The surface covered by this nanobody (VHH) was a largely hydrophobic patch on a DUF4829 domain-containing protein from Clostridiaceae. Strands supplied leucines and tryptophans, while adjoining loops added a mix of polar and aromatic side chains.

Target sequence: MFTGCTLTGLWYDGEISRKQADEWAEQYEAKEALVLLSNFDVDASGGDGSLNPNSTYTDWNWILVRNSDSEAWTLKTWGY

Starting nanobody: EVQLVESGGGLVQAGGSLRLSCVASGINVRTAIMAWYRQPPGNERDWVATIFGGYTVYADSVKGRFTVSRDNAKNTLYLQMNSLEPEDTATYYCWDTVRDIWGQGTLVTVSS

All structures and binding effects described here were computed, and none was measured in a laboratory. Residues are numbered sequentially along each chain, not by an antibody scheme. Every mutation was made in the binder, and each variant was built on and compared with the current lead, initially the starting nanobody.

## Positions 31, 50 and 97

Benchmarked against the current lead, the variant with Thr31 to Phe, Thr50 to Tyr and Thr97 to Val ranked lower for predicted binding. These threonines, one in each CDR, had touched the target's Ser70 and Glu71, Leu10, and Tyr12, respectively. The variant could not be placed confidently on the target. The two added rings may have caused crowding, but no single mutation could be blamed, and none was kept.

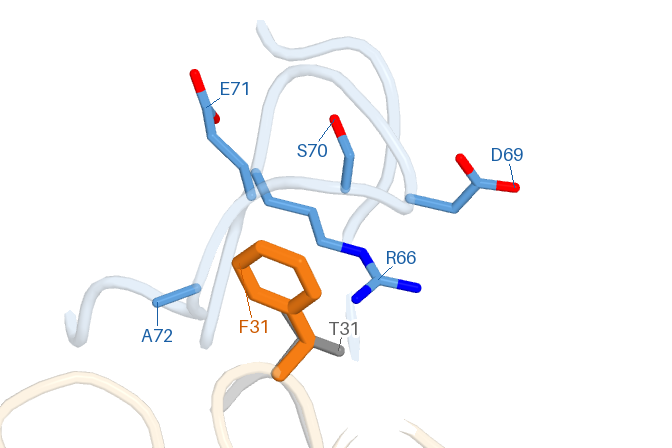
Thr31 to Phe is overlaid on the earlier pose near target Ser70 and Glu71, with the old side chain gray, the new one orange and target residues blue. Here and below, any dashes link polar atoms that lie close in one sampled model; the discussion ignores those that don't recur across predictions.

## Positions 31, 52 and 59

With Thr31 to Asp, Phe52 to Ala and Ala59 to Gln, the binder's hold was expected to loosen. In CDR2, Phe52 had rested against the target's Leu10, Leu36, Trp62 and Leu64, while Ala59 only grazed Leu7. No reliable pose emerged. Losing the ring and putting a negative charge near the target's Glu71 were both plausible costs.

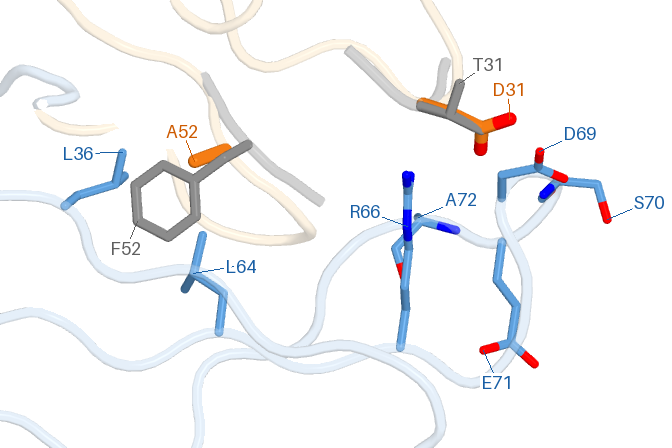
Thr31 to Asp and Phe52 to Ala are overlaid on the earlier pose near target Leu36, Leu64, Ser70 and Glu71.

## Position 55: leucine

In the computational screen, Tyr55 to Leu was predicted to weaken binding. This CDR2 tyrosine had lain against the target's Thr74 and Leu75, and the variant's placement was uncertain. Leucine kept the hydrophobic character but lacked both the flat ring and the hydroxyl, either of which might have mattered.

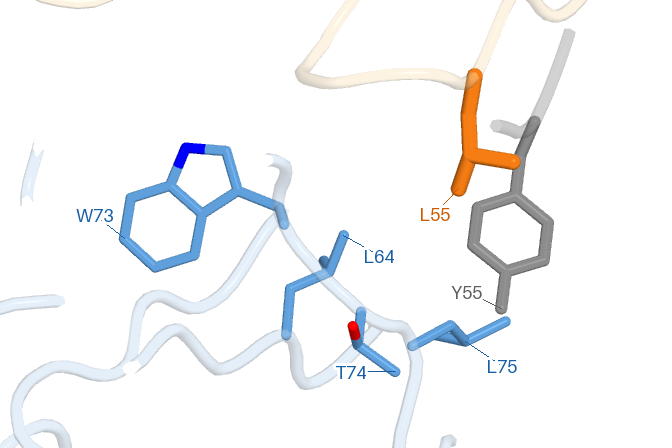
Tyr55 to Leu is shown with target Thr74 and Leu75.

## Positions 52, 53 and 57

The predicted effect of Phe52 to Gln, Gly53 to Ala and Val57 to Ala was unfavorable. Gly53 had brushed the target's Ala72 and Trp73, and Val57 had met Leu7 and Leu10. Together these CDR2 mutations removed much nonpolar surface, which may explain why no convincing complex resulted.

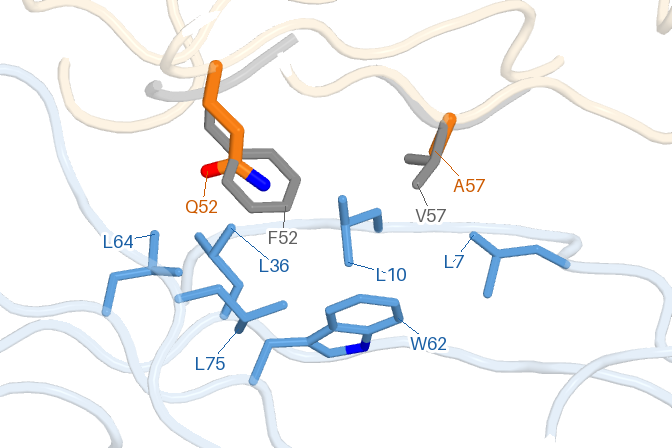
Phe52 to Gln and Val57 to Ala are overlaid on the earlier pose near target Leu7, Leu10 and Trp62.

## Position 55: phenylalanine

Against the current lead, Tyr55 to Phe ranked lower for predicted binding. Only a hydroxyl was removed, yet the fit against the target's Thr74 and Leu75 could no longer be modelled with confidence. Alongside the leucine result, this suggested that tyrosine's polar tip was useful.

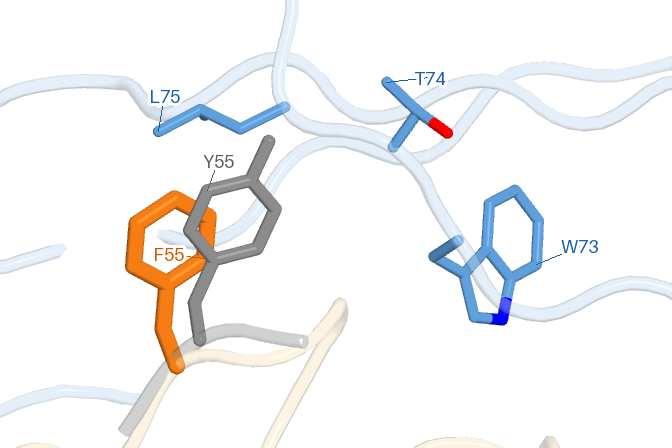
Tyr55 to Phe is shown with target Trp73, Thr74 and Leu75.

## Positions 52, 55 and 98

With Phe52 to Gln, Tyr55 to Ile and Val98 to Thr together, the modelled grip slackened. Two CDR2 rings disappeared, and CDR3 gained a hydroxyl where Val98 had touched the target's Tyr12. The binding arrangement was unresolved, and the individual effects could not be separated.

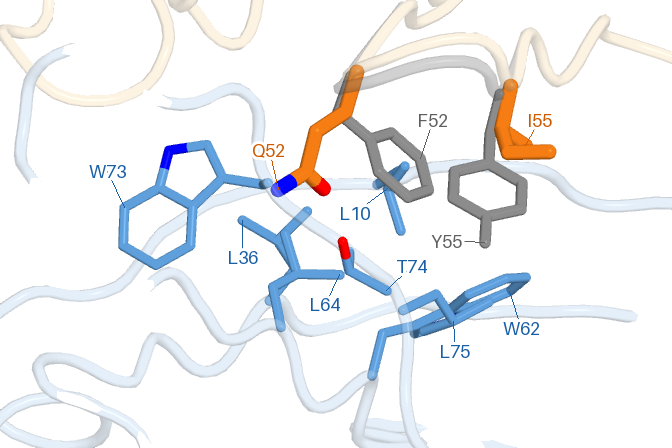
Phe52 to Gln and Tyr55 to Ile are overlaid on the earlier pose near target Leu36, Leu64, Thr74 and Leu75.

## Position 53: isoleucine

Gly53 to Ile was predicted to weaken binding. A bulky, branched side chain now occupied a spot that had just skimmed the target's Ala72 and Trp73, and no trustworthy pose was found. There may have been too little room for it.

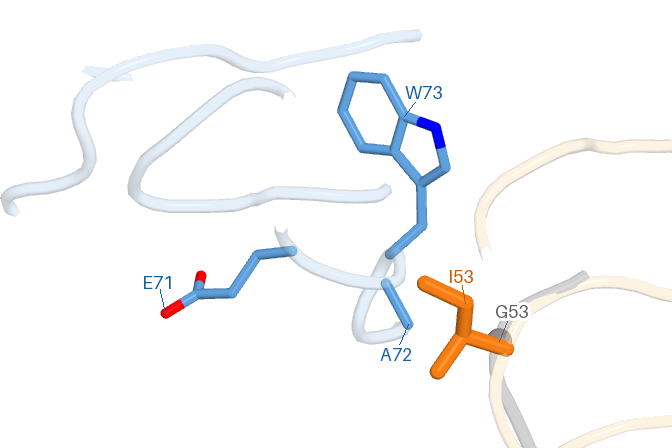
Gly53 to Ile is overlaid on the earlier pose near target Ala72 and Trp73.

## Position 97: serine

The computed effect of Thr97 to Ser on binding was unfavorable. The CDR3 threonine had leaned on the target's Tyr12, whereas the serine variant lacked a dependable pose. Serine kept the hydroxyl but lost a methyl group that may have helped fit the ring.

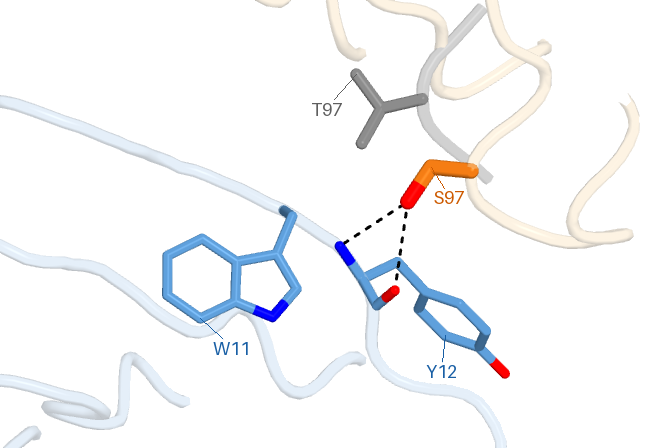
Thr97 to Ser is shown with target Trp11 and Tyr12.

## Position 53: serine

Compared with the current lead, Gly53 to Ser ranked lower for predicted binding. Even this small residue near the target's Ala72 and Trp73 left the complex in doubt. Since isoleucine had also fared worse, the loop perhaps needed glycine's lack of a side chain or its unusual backbone freedom.

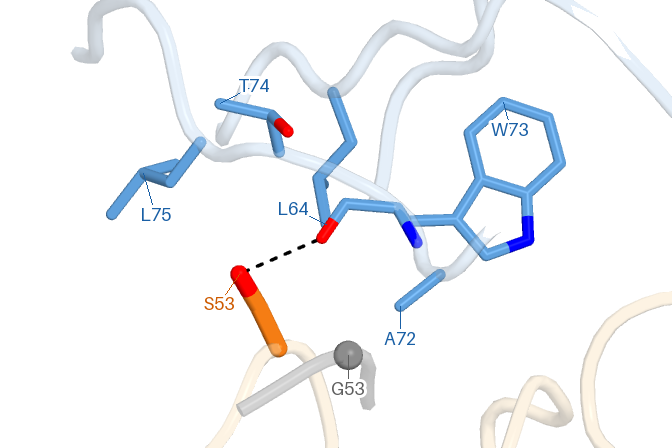
Gly53 to Ser is shown with target Ala72, Trp73 and Thr74.

## Position 55: tryptophan

With Tyr55 to Trp, the binder's hold was expected to loosen. The larger ring found no well-defined seat on the target's Thr74 and Leu75. Tryptophan can donate a hydrogen bond, but from a different position, so tyrosine's particular shape and hydroxyl placement seemed to matter.

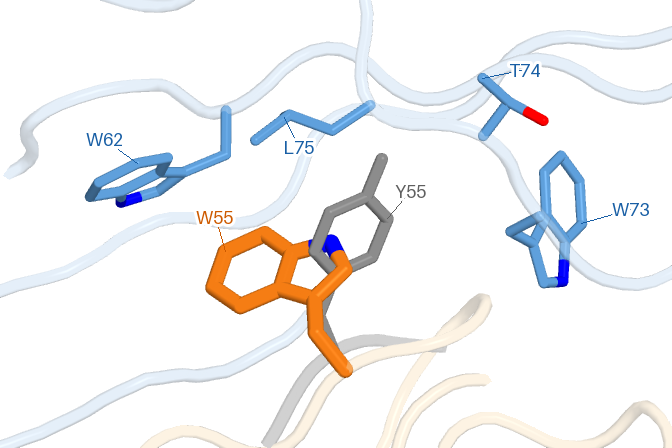
Tyr55 to Trp is shown with target Trp73, Thr74 and Leu75.

## Position 97: asparagine

The screen predicted weaker binding for Thr97 to Asn. An amide replaced the compact, branched side chain beside the target's Tyr12, and the resulting pose was unreliable. As with serine, polarity alone apparently could not stand in for threonine.

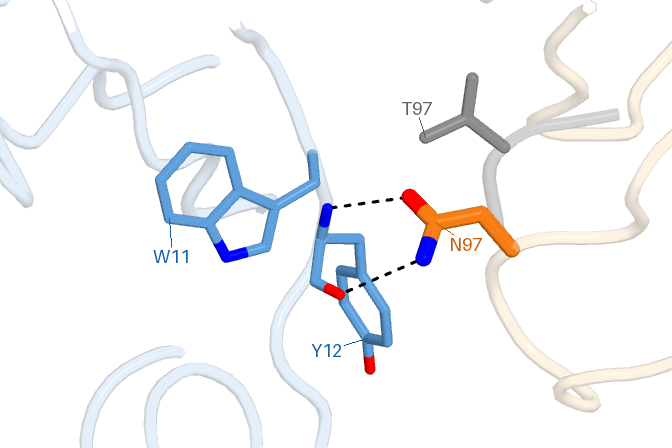
Thr97 to Asn is shown with target Trp11 and Tyr12.

## Position 31: arginine

The predicted effect of Thr31 to Arg was unfavorable. Arginine might in principle have paired with the target's Glu71, which the threonine had touched along with Ser70, but no credible complex emerged. Consistent with the variants carrying Phe or Asp here, this CDR1 site seemed to prefer something small and neutral.

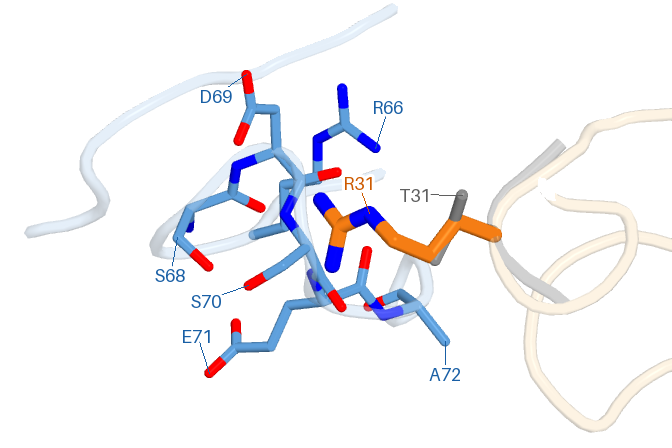
Thr31 to Arg is overlaid on the earlier pose near target Arg66, Ser70 and Glu71.

## Position 97: phenylalanine

Set against the current lead, Thr97 to Phe ranked lower for predicted binding. Aromatic rings can stack, but no such pairing with the target's Tyr12 could be established because the pose was uncertain. Smaller, more polar and larger replacements had now all fared worse, hinting at a close fit for threonine.

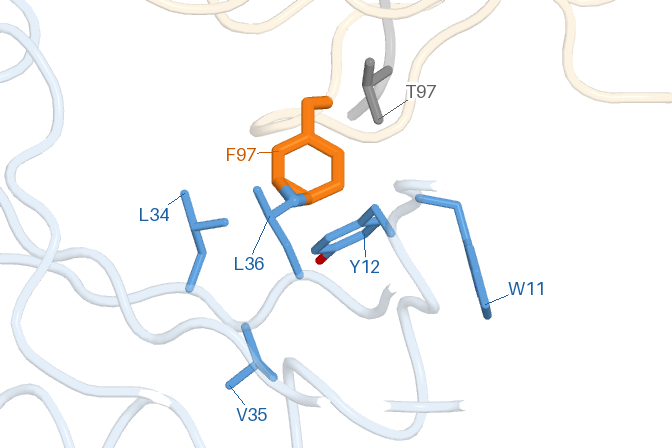
Thr97 to Phe is shown with target Trp11, Tyr12 and Leu34.

## Position 52: valine

With Phe52 to Val, the modelled hold weakened, and the binder had no clear placement. Valine was hydrophobic but probably too short to span the target's Leu10, Leu36, Trp62 and Leu64. Tested alone, it supported what the mixed Ala and Gln variants had only suggested: this site favored a large nonpolar side chain.

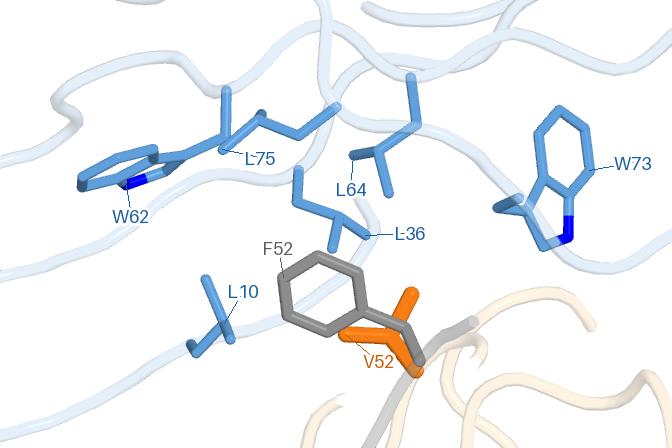
Phe52 to Val is shown with target Leu10, Leu36, Trp62 and Leu64.

## Position 33: threonine

Ile33 to Thr was predicted to weaken binding. This CDR1 isoleucine had nestled against the target's Leu34, Leu36 and Trp73, whereas the variant gave no secure pose. Threonine shortened the side chain and introduced a hydroxyl, likely a poor match for such greasy neighbors. The starting nanobody remained the current lead.

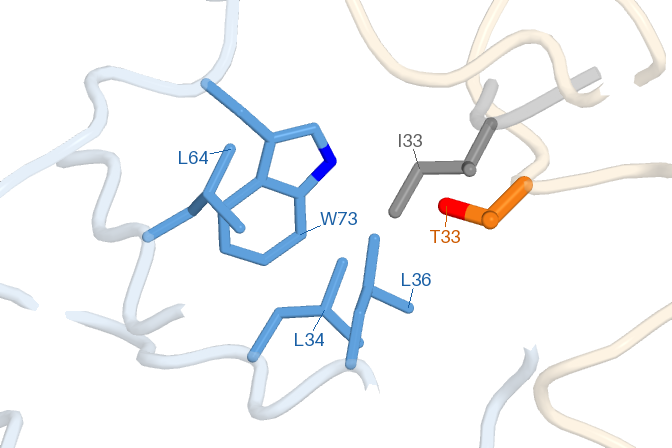
Ile33 to Thr is shown with target Leu34, Leu36 and Trp73.

## Position 30: tyrosine

The computed effect of Arg30 to Tyr on binding was strongly favorable. In CDR1, arginine had hydrogen-bonded to the backbone of the target's Ser70, while tyrosine packed against Ala72 instead. Elsewhere, the binder's Trp47 and Phe52 lost contact with the target's Leu10. A ring resting on alanine's methyl group may have been worth more than a hydrogen bond from a flexible side chain, though the contacts alone did not explain so large a gain. This variant became the current lead.

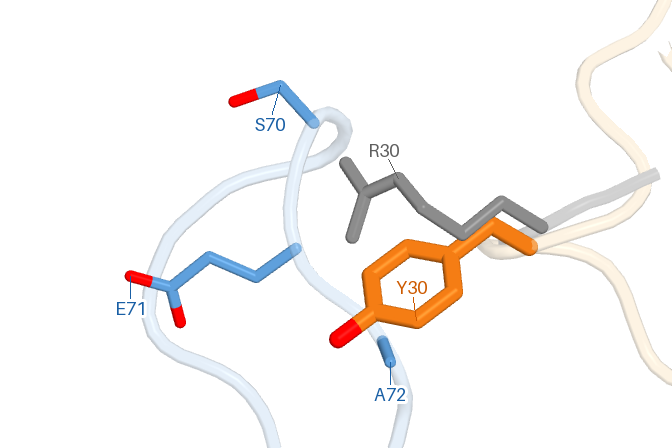
Arg30 to Tyr is shown with target Ser70, Glu71 and Ala72.

## Position 57: tyrosine

Benchmarked against the current lead, Val57 to Tyr ranked higher for predicted binding. In that lead, the CDR2 valine touched the target's Leu7 and Trp62, and tyrosine kept the same partners. Its broader surface probably covered them more fully, an interpretation compatible with the poorer showing of the variant that included alanine here. Tyr57 was carried forward with Tyr30.

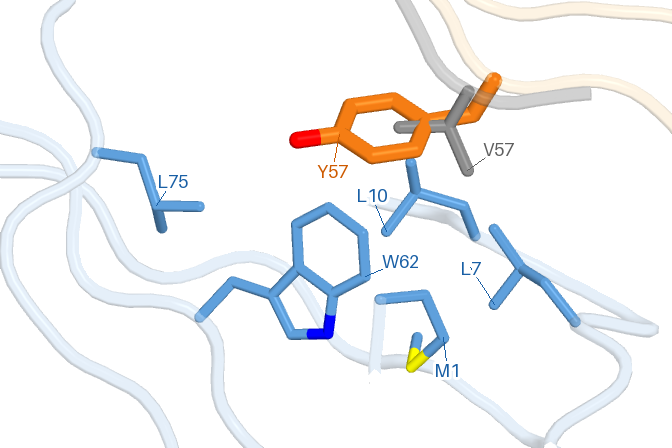
Val57 to Tyr is shown with target Leu7, Leu10 and Trp62.

## Positions 56, 58 and 95

With Thr56 to Ile, Tyr58 to Pro and Trp95 to Val, the binder's hold was expected to tighten. In CDR2, position 56 had no lasting target contact before or after, and position 58 merely grazed the target's Leu7 in both forms. In CDR3, Val95 lost the faint touch that tryptophan had made with the target's Trp11.

The more telling changes lay elsewhere. The binder's framework Asp60 gained a backbone-to-backbone hydrogen bond with the target's Leu7, and Phe52 traded the target's Trp62 for Trp73. The benefit was probably indirect, perhaps through a reshaped backbone, but could not be assigned to any one mutation. All three joined the current lead.

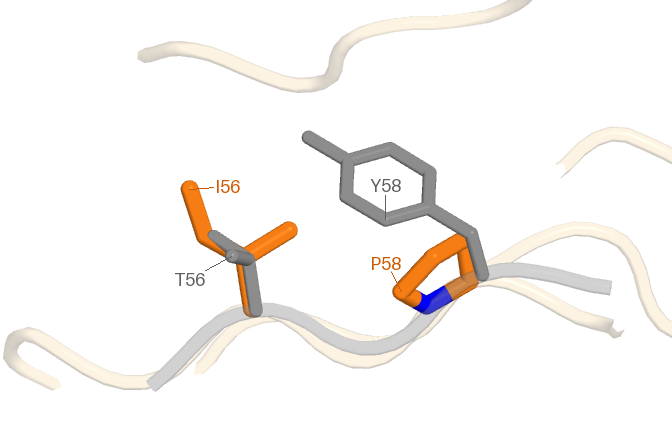
Tyr58 to Pro and Thr56 to Ile are shown, with no target residue near enough to be drawn.

## Position 50: glutamine

In the screen, Thr50 to Gln was predicted to weaken binding sharply. Both side chains touched the target's Leu10, but the backbone hydrogen bond between the binder's Asp60 and the target's Leu7 disappeared. The longer, polar glutamine may have nudged the two backbones apart, and the earlier variant containing Tyr50 was also consistent with limited room. Thr50 was retained.

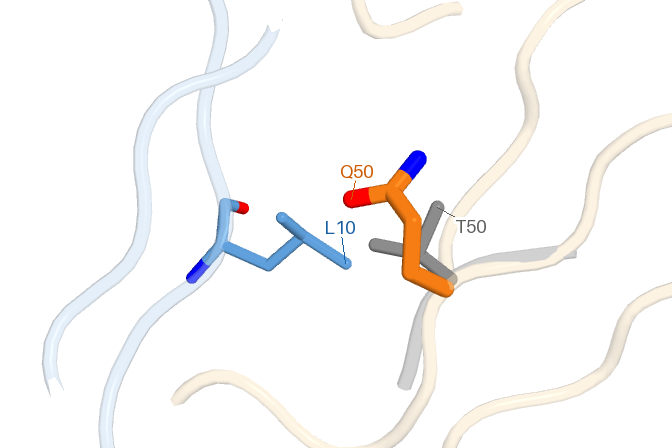
Thr50 to Gln is shown with target Leu10.

## What the predictions favored

The best design carried Arg30 to Tyr, Thr56 to Ile, Val57 to Tyr, Tyr58 to Pro and Trp95 to Val. It ranked far above the start for predicted binding, with a confidently modelled interface.

Final nanobody: EVQLVESGGGLVQAGGSLRLSCVASGINVYTAIMAWYRQPPGNERDWVATIFGGYIYPADSVKGRFTVSRDNAKNTLYLQMNSLEPEDTATYYCVDTVRDIWGQGTLVTVSS

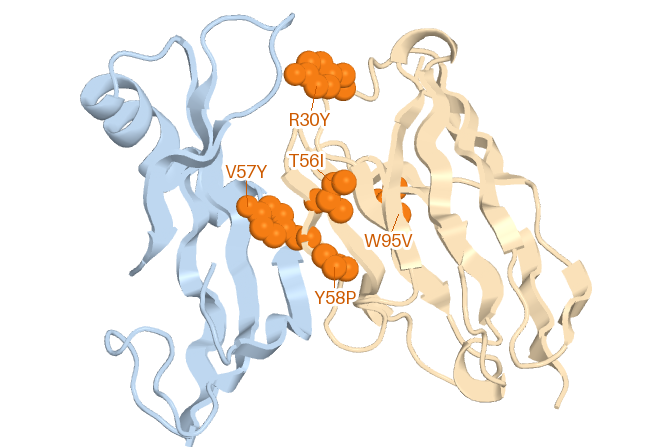
The final complex is shown with the target pale blue, the binder pale orange and side chains that differ from the start as orange spheres.

Over the target's strands, the predictions favored substantial hydrophobic side chains. In the final model, the binder's Ile33 covered Leu34, Leu36, Leu64 and Trp73, while its Phe52 shared the last two. Its Tyr57 met Leu7, Leu10 and Trp62, and its framework Trp47 lay along Leu7 through Leu10.

Around this core, the preferences were specific. The binder's Tyr30 rested on the target's Ala72. Its Tyr55 packed against the target's Thr74 and Leu75 and hydrogen-bonded to the Leu75 backbone, a possible reason for the tyrosine preference there. Backbone hydrogen bonds also linked the binder's Thr31 to the target's Arg66 and Trp73, and its Asp60 to the target's Leu7. Glycine was favored at binder position 53 and threonine at 31, 50 and 97, although Val98 rather than Thr97 touched the target's Tyr12 in the final model.

The predictions argued against shrinking binder positions 33 and 52 or making them polar, replacing Tyr55 or Thr97 even with similar residues, adding a side chain at 53, and putting long side chains at 31 or 50.